The target is a Bet v I/Major latex protein domain-containing protein from fabids, possibly a single domain of it: MALKGKLESVLELKSSPEKFLNPWKEQAHQVPNHSPTNIQGVHVHEGDWVTAGSIKVWNYTIDGRAEVFKEKIVFDDEKKILSIVGLEGDLFKIYKVYTVSWELKPKSQGSLAKVTL

The starting binder is a nanobody, numbered sequentially along its chain: QVQLVESGGGPVEAGGSLRLSCAASGRISSSTLLAWFRQAPGKEREFLSVLVEYFDLTSIADSVKGRFTMSRDPAKITVYLQMNGLKPEDTAVYYCAAGLFLFGGLFLFSPRGYDWGQGTQVTVSS

This is the structural model for those sequences.
């Protein structure tokens, strides 16, 4: 189990940074449509679907168990880093602090994404 | 549920090549993580590669970069692992896996959260 420590990894995207980022920034309500069996829903707890810092709650199924995860999106406009910051939920049984950050850099074809867990 | 069927394993001489296939069916969408892992005797499962169609996202582990390539059949939910320049240390059971791209990819590189195929044995002799 990864209880502490920072994991960084570099991934390749065949598309633009915007195609990767926009679903998480503005279109979270559509994510359940792509995996309806495992994601029962997401709703806005505070704010709205598009404003950074708004709080969303996810209802999902993993390992046969229904779980809940509350998070907010933070975007560092200077560094172009999008972070998903966990606030509450079943994941905290495993992690003391949960933040997943993505830094995307365009390439001539596609993008490179650096993820920090 | 998701069904994953691997094929293409077997004995191979060092320096040789194999192409593993995984036919995936059931509850799979464009946002499903499709991945390859391997497990050598006495070791934990090791991440090798992952693909997510919806984001056009791919990753391959540094340990096999340049030798292994993951691909998919655009007409089917079938993924492949092309393994070149095989070495005895590549001997392992190779698993196809399907998972959820949740919460910014928390489960991308971890065995947790994946559904697993039965595995296919690859044995590389010197």
């Amino acid at each position: 189990m990864a209880l502490k420590g920072k994991l960084e990894s570099v991934l390749e995207l065949k598309s633009s940074p915007e195609k990767f980022l926009n679903p998480w920034k503005e279109q979270a309500h559509q994510v359940p449509n792509h995996s309806p069996t495992n994601i029962q829903g997401v709703h806005v707890h505070e704010g709205d679907w598009v404003t950074a810092g708004s709080i969303k709650v996810w209802n999902y199924t993993i390992d046969g168990r229904a779980e809940v995860f509350k998070e907010k999106i933070v975007f560092d406009d200077e560094k172009k880093i999008l972070s998903i910051v966990g606030l509450e939920g079943d994941l905290f049984k495993i992690y003391k602090v949960y933040t997943v950050s993505w830094e995307l850099k365009p390439k001539s074809q596609g993008s490179l994404a650096k993820v920090t867990l | 549920q998701v069904q994953l069927v691997e094929s293409g394993g077997g004995p191979v001489e060092a320096g040789g090549s194999l192409r593993l296939s995984c036919a995936a069916s059931g509850r799979i969408s464009s946002s499903t993580l499709l991945a390859w892992f391997r497990q050598a005797p006495g070791k934990e499962r090791e991440f090798l590669s992952v693909l997510v169609e919806y984001f056009d996202l791919t990753s391959i582990a540094d340990s096999v970069k340049g030798r292994f390539t993951m691909s998919r059949d655009p007409a089917k939910i079938t993924v492949y692992l092309q393994m070149n320049g095989l070495k005895p240390e590549d001997t392992a059971v190779y698993y196809c896996a399907a998972g959820l791209f949740l919460f910014g990819g928390l489960f991308l590189f971890s065995p947790r959260g994946y559904d697993w195929g039965q595995g296919t044995q690859v044995t590389v002799s010197s």

The target's site combines strands, helices and loops. It offers aromatic residues such as Phe20, Trp24, Trp58, Tyr60 and Trp102, aliphatic ones such as Leu11 and Ile39, and backbone hydrogen-bonding partners from Glu12 to Ser15. The nanobody meets it mainly through its CDR2 and CDR3 loops. All structures and binding outcomes here are computed predictions, with no measurements behind them. Each trial alters the parent, meaning the best design so far.

Does F109L in the binder's CDR3 leave binding intact? Yes, predicted binding is essentially untouched. Phe109 lies against the target's Ser9, Leu11 and Val115, whereas leucine reaches Leu7 instead. A few other CDR3 contacts lapse, while binder Ser31 gains a hydrogen bond to the backbone of target His34. These changes may offset one another, and the parent stays.

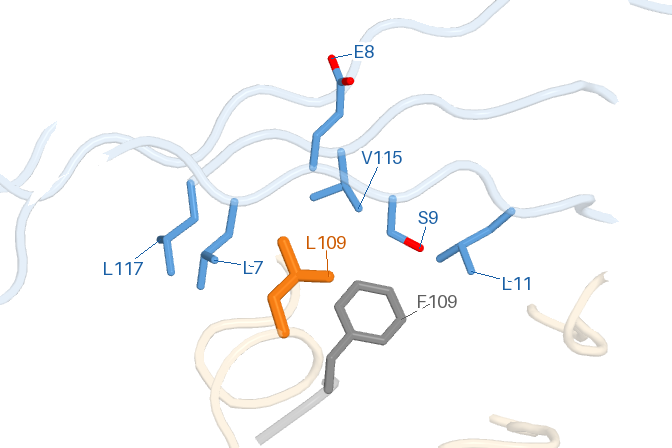
F109L, with the old side chain gray, the new one orange, and target residues including Leu7, Ser9, Leu11 and Val115 blue. Only one of the repeated predictions is pictured each time, with dashes for its possible hydrogen bonds; the discussion ignores those that don't recur across predictions.

Is the binder improved by S30D? It appears not; modelled binding is about the same. Neither serine nor aspartate at this CDR1 position keeps a lasting contact with the target, so the added charge has no evident partner. The replacement is dropped.

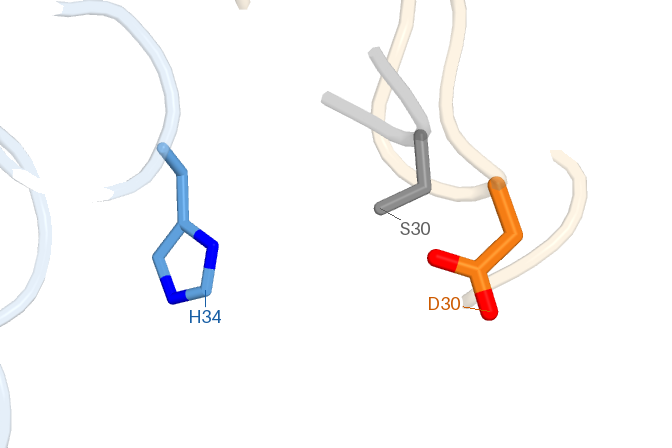
S30D, shown with target His34.

What does R27S do to complex formation? It is predicted to leave it unaffected. Arg27 in CDR1 rests against target Thr37, which the shorter serine only grazes. That contact seems to contribute little, and the parent is unchanged.

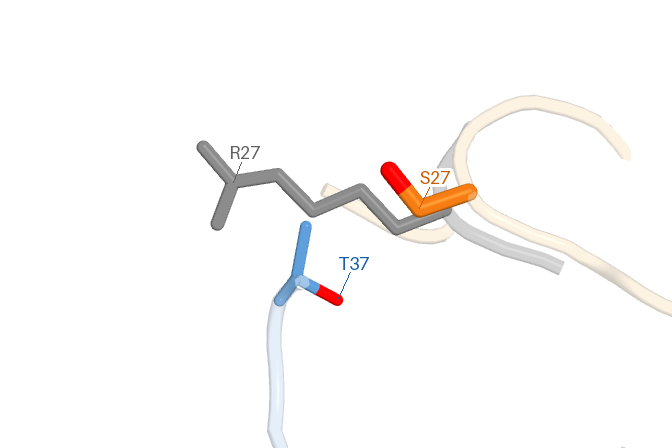
R27S, shown with target Thr37.

Does binding go down after S29T? No, it is expected to stay level. Ser29 in CDR1 hydrogen-bonds to the backbone of target His34, while threonine, despite keeping a hydroxyl, merely brushes that residue. The bond appears dispensable, perhaps because water can substitute for it. Ser29 stays.

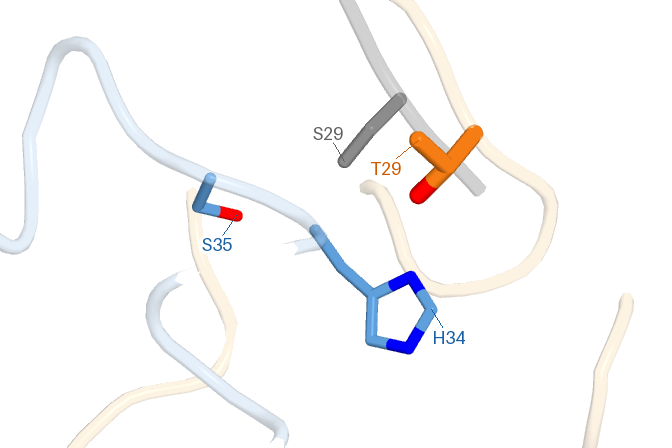
S29T, shown with target His34 and Ser35.

Does L102F+G104F hurt binding? No, it is predicted to help greatly. In CDR3, Leu102 touches only target Ile39, but phenylalanine also reaches Trp24, Val31, Trp58 and Tyr60. Binder position 104 trades a backbone hydrogen bond to target Trp102 for contact with Leu11. The pose shifts, bringing binder Tyr54 and Phe55 against target Lys19, which loses its salt bridge to binder Asp56.

A broad ring at 102 plausibly fills its aromatic surroundings better than leucine, although this trial cannot divide the credit between the replacements. Both enter the new parent.

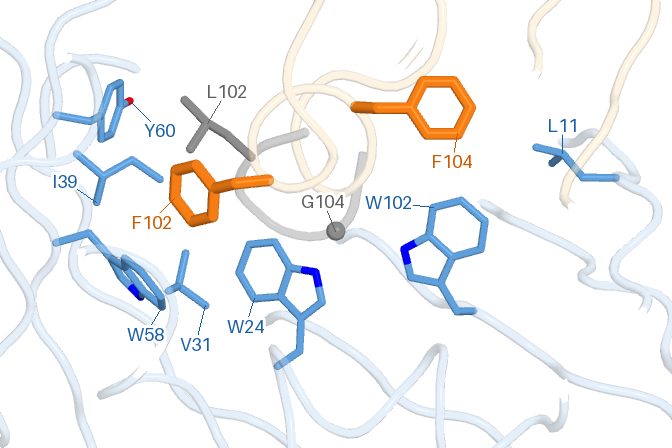
L102F+G104F, shown with target Leu11, Trp24, Val31, Ile39, Trp58, Tyr60 and Trp102.

Does Y54L+F102L leave binding intact? No, it severely impairs predicted binding. Position 54 in CDR2 loses its hold on target Lys19, and Leu102 keeps the target's Ile39 and Tyr60 but gives up Trp24, Val31 and Trp58. The pose moves, and binder Phe55 loses its backbone pairing with target Ser15. Poorer filling of the aromatic cluster is a reasonable explanation, but either replacement could contribute. Neither is kept.

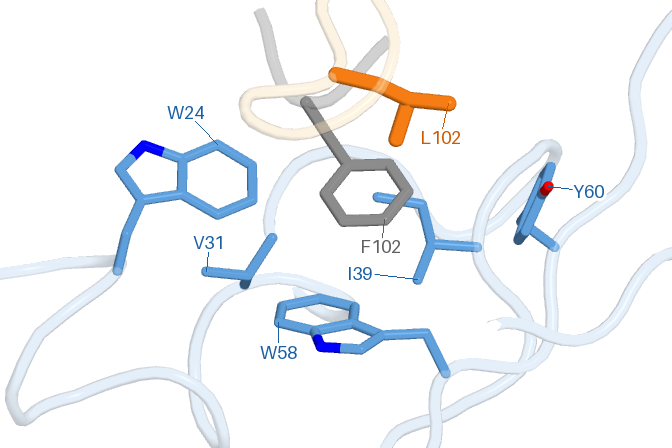
F102L, shown with target Trp24, Val31, Ile39, Trp58 and Tyr60.

Is the binder improved by G105F? It appears so; computed binding strengthens. Gly105 in CDR3 offers only a backbone hydrogen bond to target Trp102. Phenylalanine preserves that bond and settles among the target's Phe20, Trp24, Leu82, Ile84 and Trp102. The gain probably comes from burying hydrophobic surface that glycine cannot cover. This design becomes the parent.

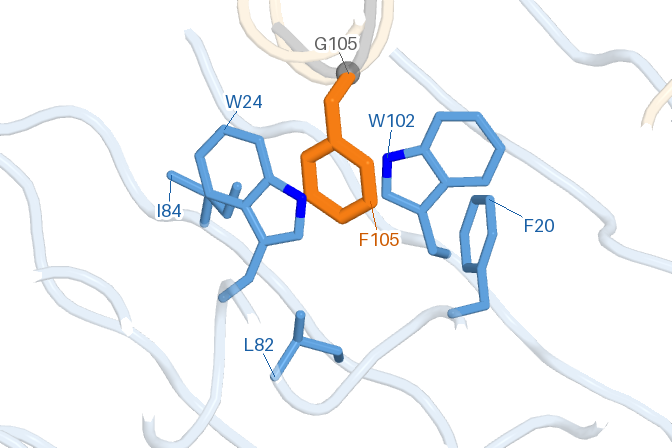
G105F, shown with target Phe20, Trp24, Leu82, Ile84 and Trp102.

How does L108Y+F109Y affect complex formation? It is predicted to disfavour it. Leu108 in CDR3 sits against the target's Leu7, Trp102, Val115 and Leu117. Tyrosine there loses Leu7 but adds Leu11 and a hydrogen bond to Ser9, while binder position 109 keeps target Leu7 and loses Ser9. Elsewhere, binder Phe102 and Phe107 part from target Val31 and Tyr60, respectively. The added bulk and polarity may unsettle the loop by more than a hydrogen bond repays. The pair is discarded.

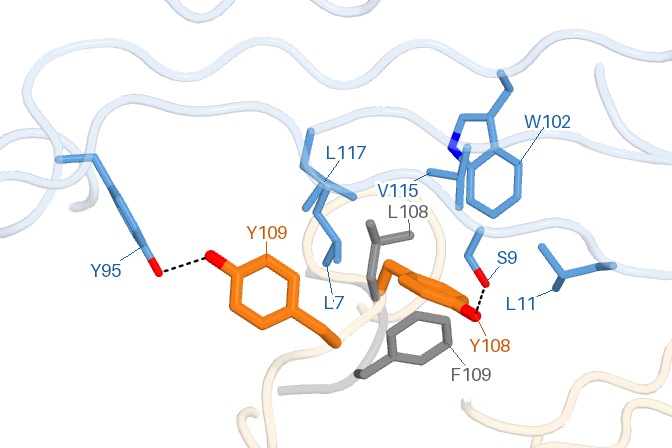
L108Y+F109Y, shown with target residues including Leu7, Ser9, Leu11, Trp102, Val115 and Leu117.

Does binding fall after D56G? No, it is predicted to rise. Asp56 in CDR2 leans on target Lys14 and pairs with it backbone to backbone; glycine retains only the backbone bond. The contacts do not explain the gain, though glycine may adopt the required backbone shape more easily. Gly56 is carried into the new parent.

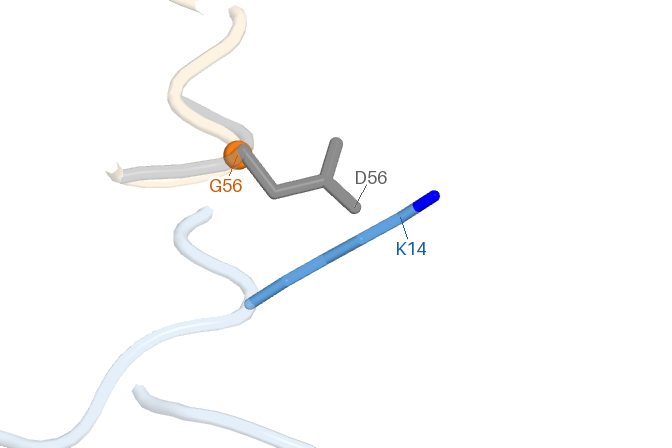
D56G, shown with target Lys14.

Does F102S hurt binding? Yes, modelled binding suffers badly. Serine retains target Trp24 but loses Val31, Ile39, Trp58 and Tyr60. Binder Leu106 also leaves target Phe69, and binder Phe107 leaves target Ile62. Made alone, this replacement isolates the importance of Phe102, whose ring probably both fills the cluster and steadies CDR3. The parent keeps it.

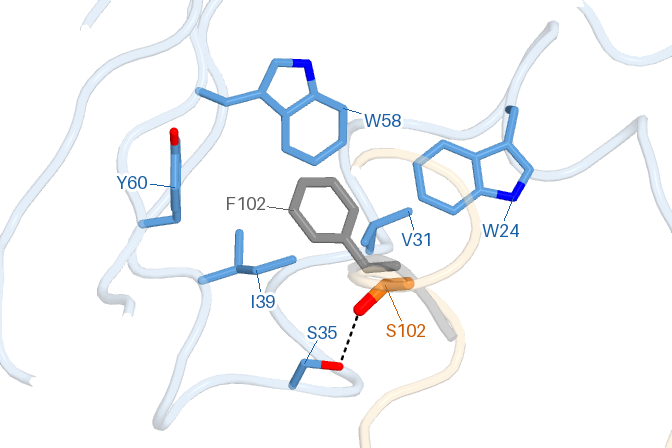
F102S, shown with target Trp24, Val31, Ser35, Ile39, Trp58 and Tyr60.

Does Y54L alone leave binding intact? Yes, the prediction hardly moves. Leucine loses the tyrosine's close fit against target Lys19 but keeps the backbone hydrogen bond to it. This points to F102L as the main cause of the earlier loss with Y54L+F102L, although the parent has since changed. Tyr54 stays.

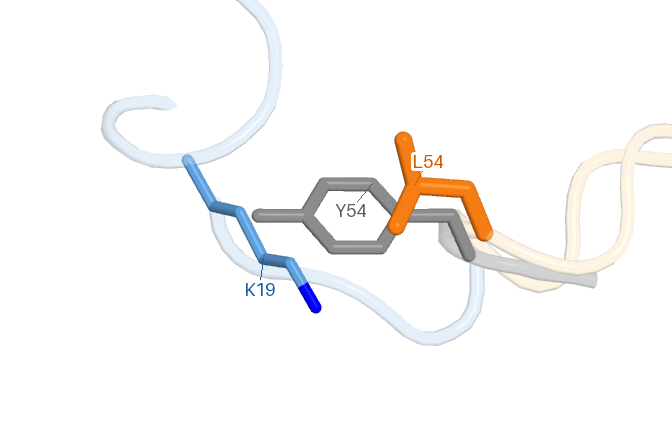
Y54L, shown with target Lys19.

Is the binder improved by G56S+L108M? It appears not; predicted binding worsens. Ser56 touches target Lys14 but lacks glycine's backbone pairing with it. Met108 keeps most of leucine's partners but misses target Val100. Either weaker pairing or a poorer hydrophobic fit could be responsible, and neither replacement is adopted.

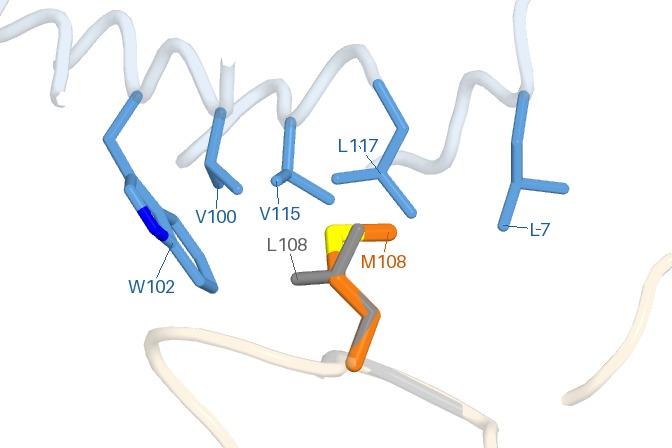
L108M, shown with target Leu7, Val100, Trp102, Val115 and Leu117.

What happens to complex formation with Y54A? It is predicted to be about as favourable as before. Alanine loses the tyrosine's steady contact with target Lys19, backbone hydrogen bond included, and binder Phe55 loses a hydrogen bond to target Ser15. These interactions seem to matter little. The parent stands.

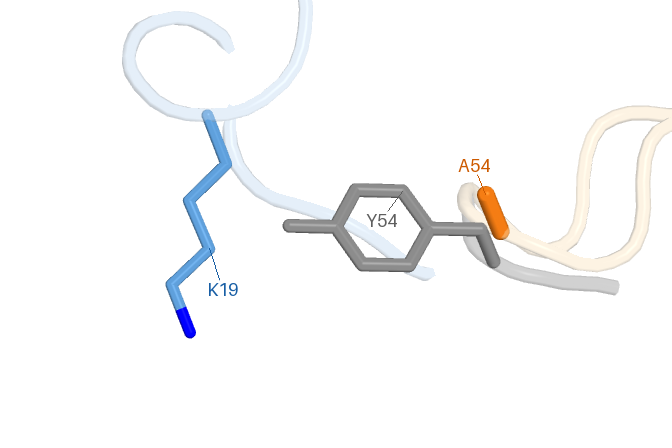
Y54A, shown with target Lys19.

Does binding drop after Y54L+F101L? No, it is computed to hold level. Leu54 again keeps just the backbone bond to target Lys19. In CDR3, Phe101 contacts target Phe20, whereas leucine only skims Trp24. Binder Phe55, Leu57 and Phe105 also cover target Phe20 in the parent, which may make this ring redundant. The pair is not retained.

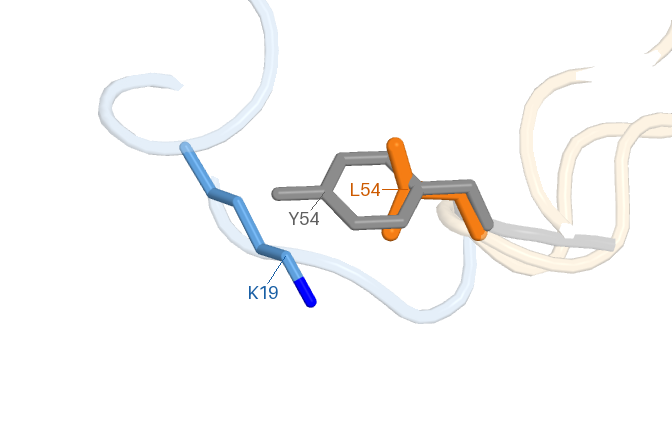
Y54L from Y54L+F101L, shown with target Lys19.

Does S59L hurt binding? No, predicted binding is essentially unchanged. Serine and leucine at this CDR2 position both meet target Leu11, so the larger side chain finds no new partner. Ser59 remains.

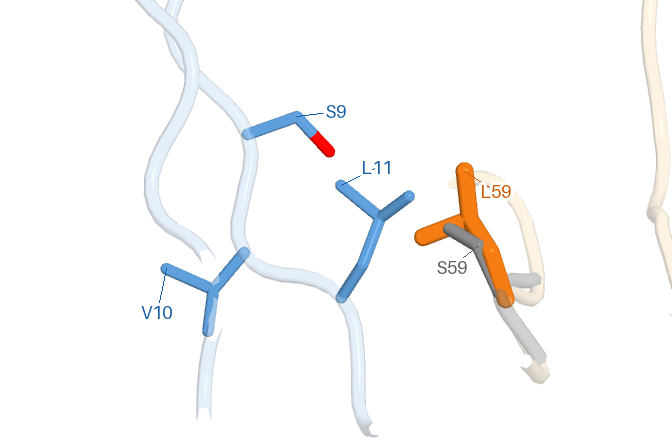
S59L, shown with target Ser9, Val10 and Leu11.

The best design overall carries D56G+L102F+G104F+G105F and is predicted to bind far better than the start, with a confidently modelled interface: QVQLVESGGGPVEAGGSLRLSCAASGRISSSTLLAWFRQAPGKEREFLSVLVEYFGLTSIADSVKGRFTMSRDPAKITVYLQMNGLKPEDTAVYYCAAGLFFFFFLFLFSPRGYDWGQGTQVTVSS

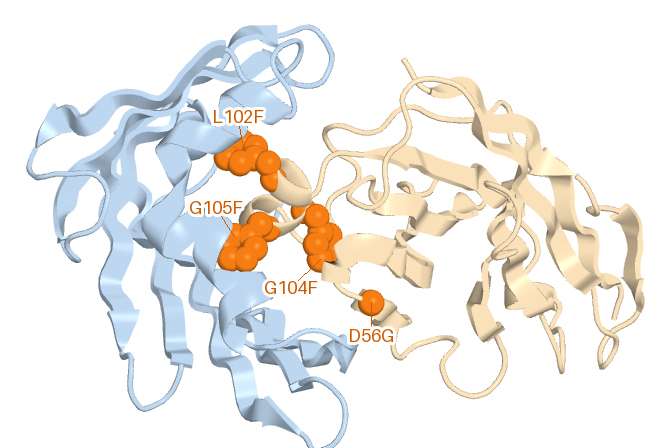
The whole final complex, with the target pale blue, the binder pale orange and the side chains that differ from the start as orange spheres.

For this target, the predictions favour a hydrophobic CDR3 with well-placed rings: binder Phe102 against the target's Trp24, Val31, Ile39, Trp58 and Tyr60, and binder Phe105 against its Phe20, Trp24, Leu82, Ile84 and Trp102. Binder Phe103, Phe104, Leu106 and Phe107 extend this surface, though none is tested alone. Leucine suits binder position 108, and 109 accepts phenylalanine or leucine in the starting design. In CDR2, the models favour backbone pairing of binder residues 55, 56 and 58 with the target's Glu12, Lys14 and Ser15, with glycine at 56.

Binder positions 27, 29, 30, 54, 59 and 101 tolerate the replacements tried. The predictions argue most strongly against shrinking Phe102, and also against tyrosines at 108 and 109 together, or serine at 56 combined with methionine at 108.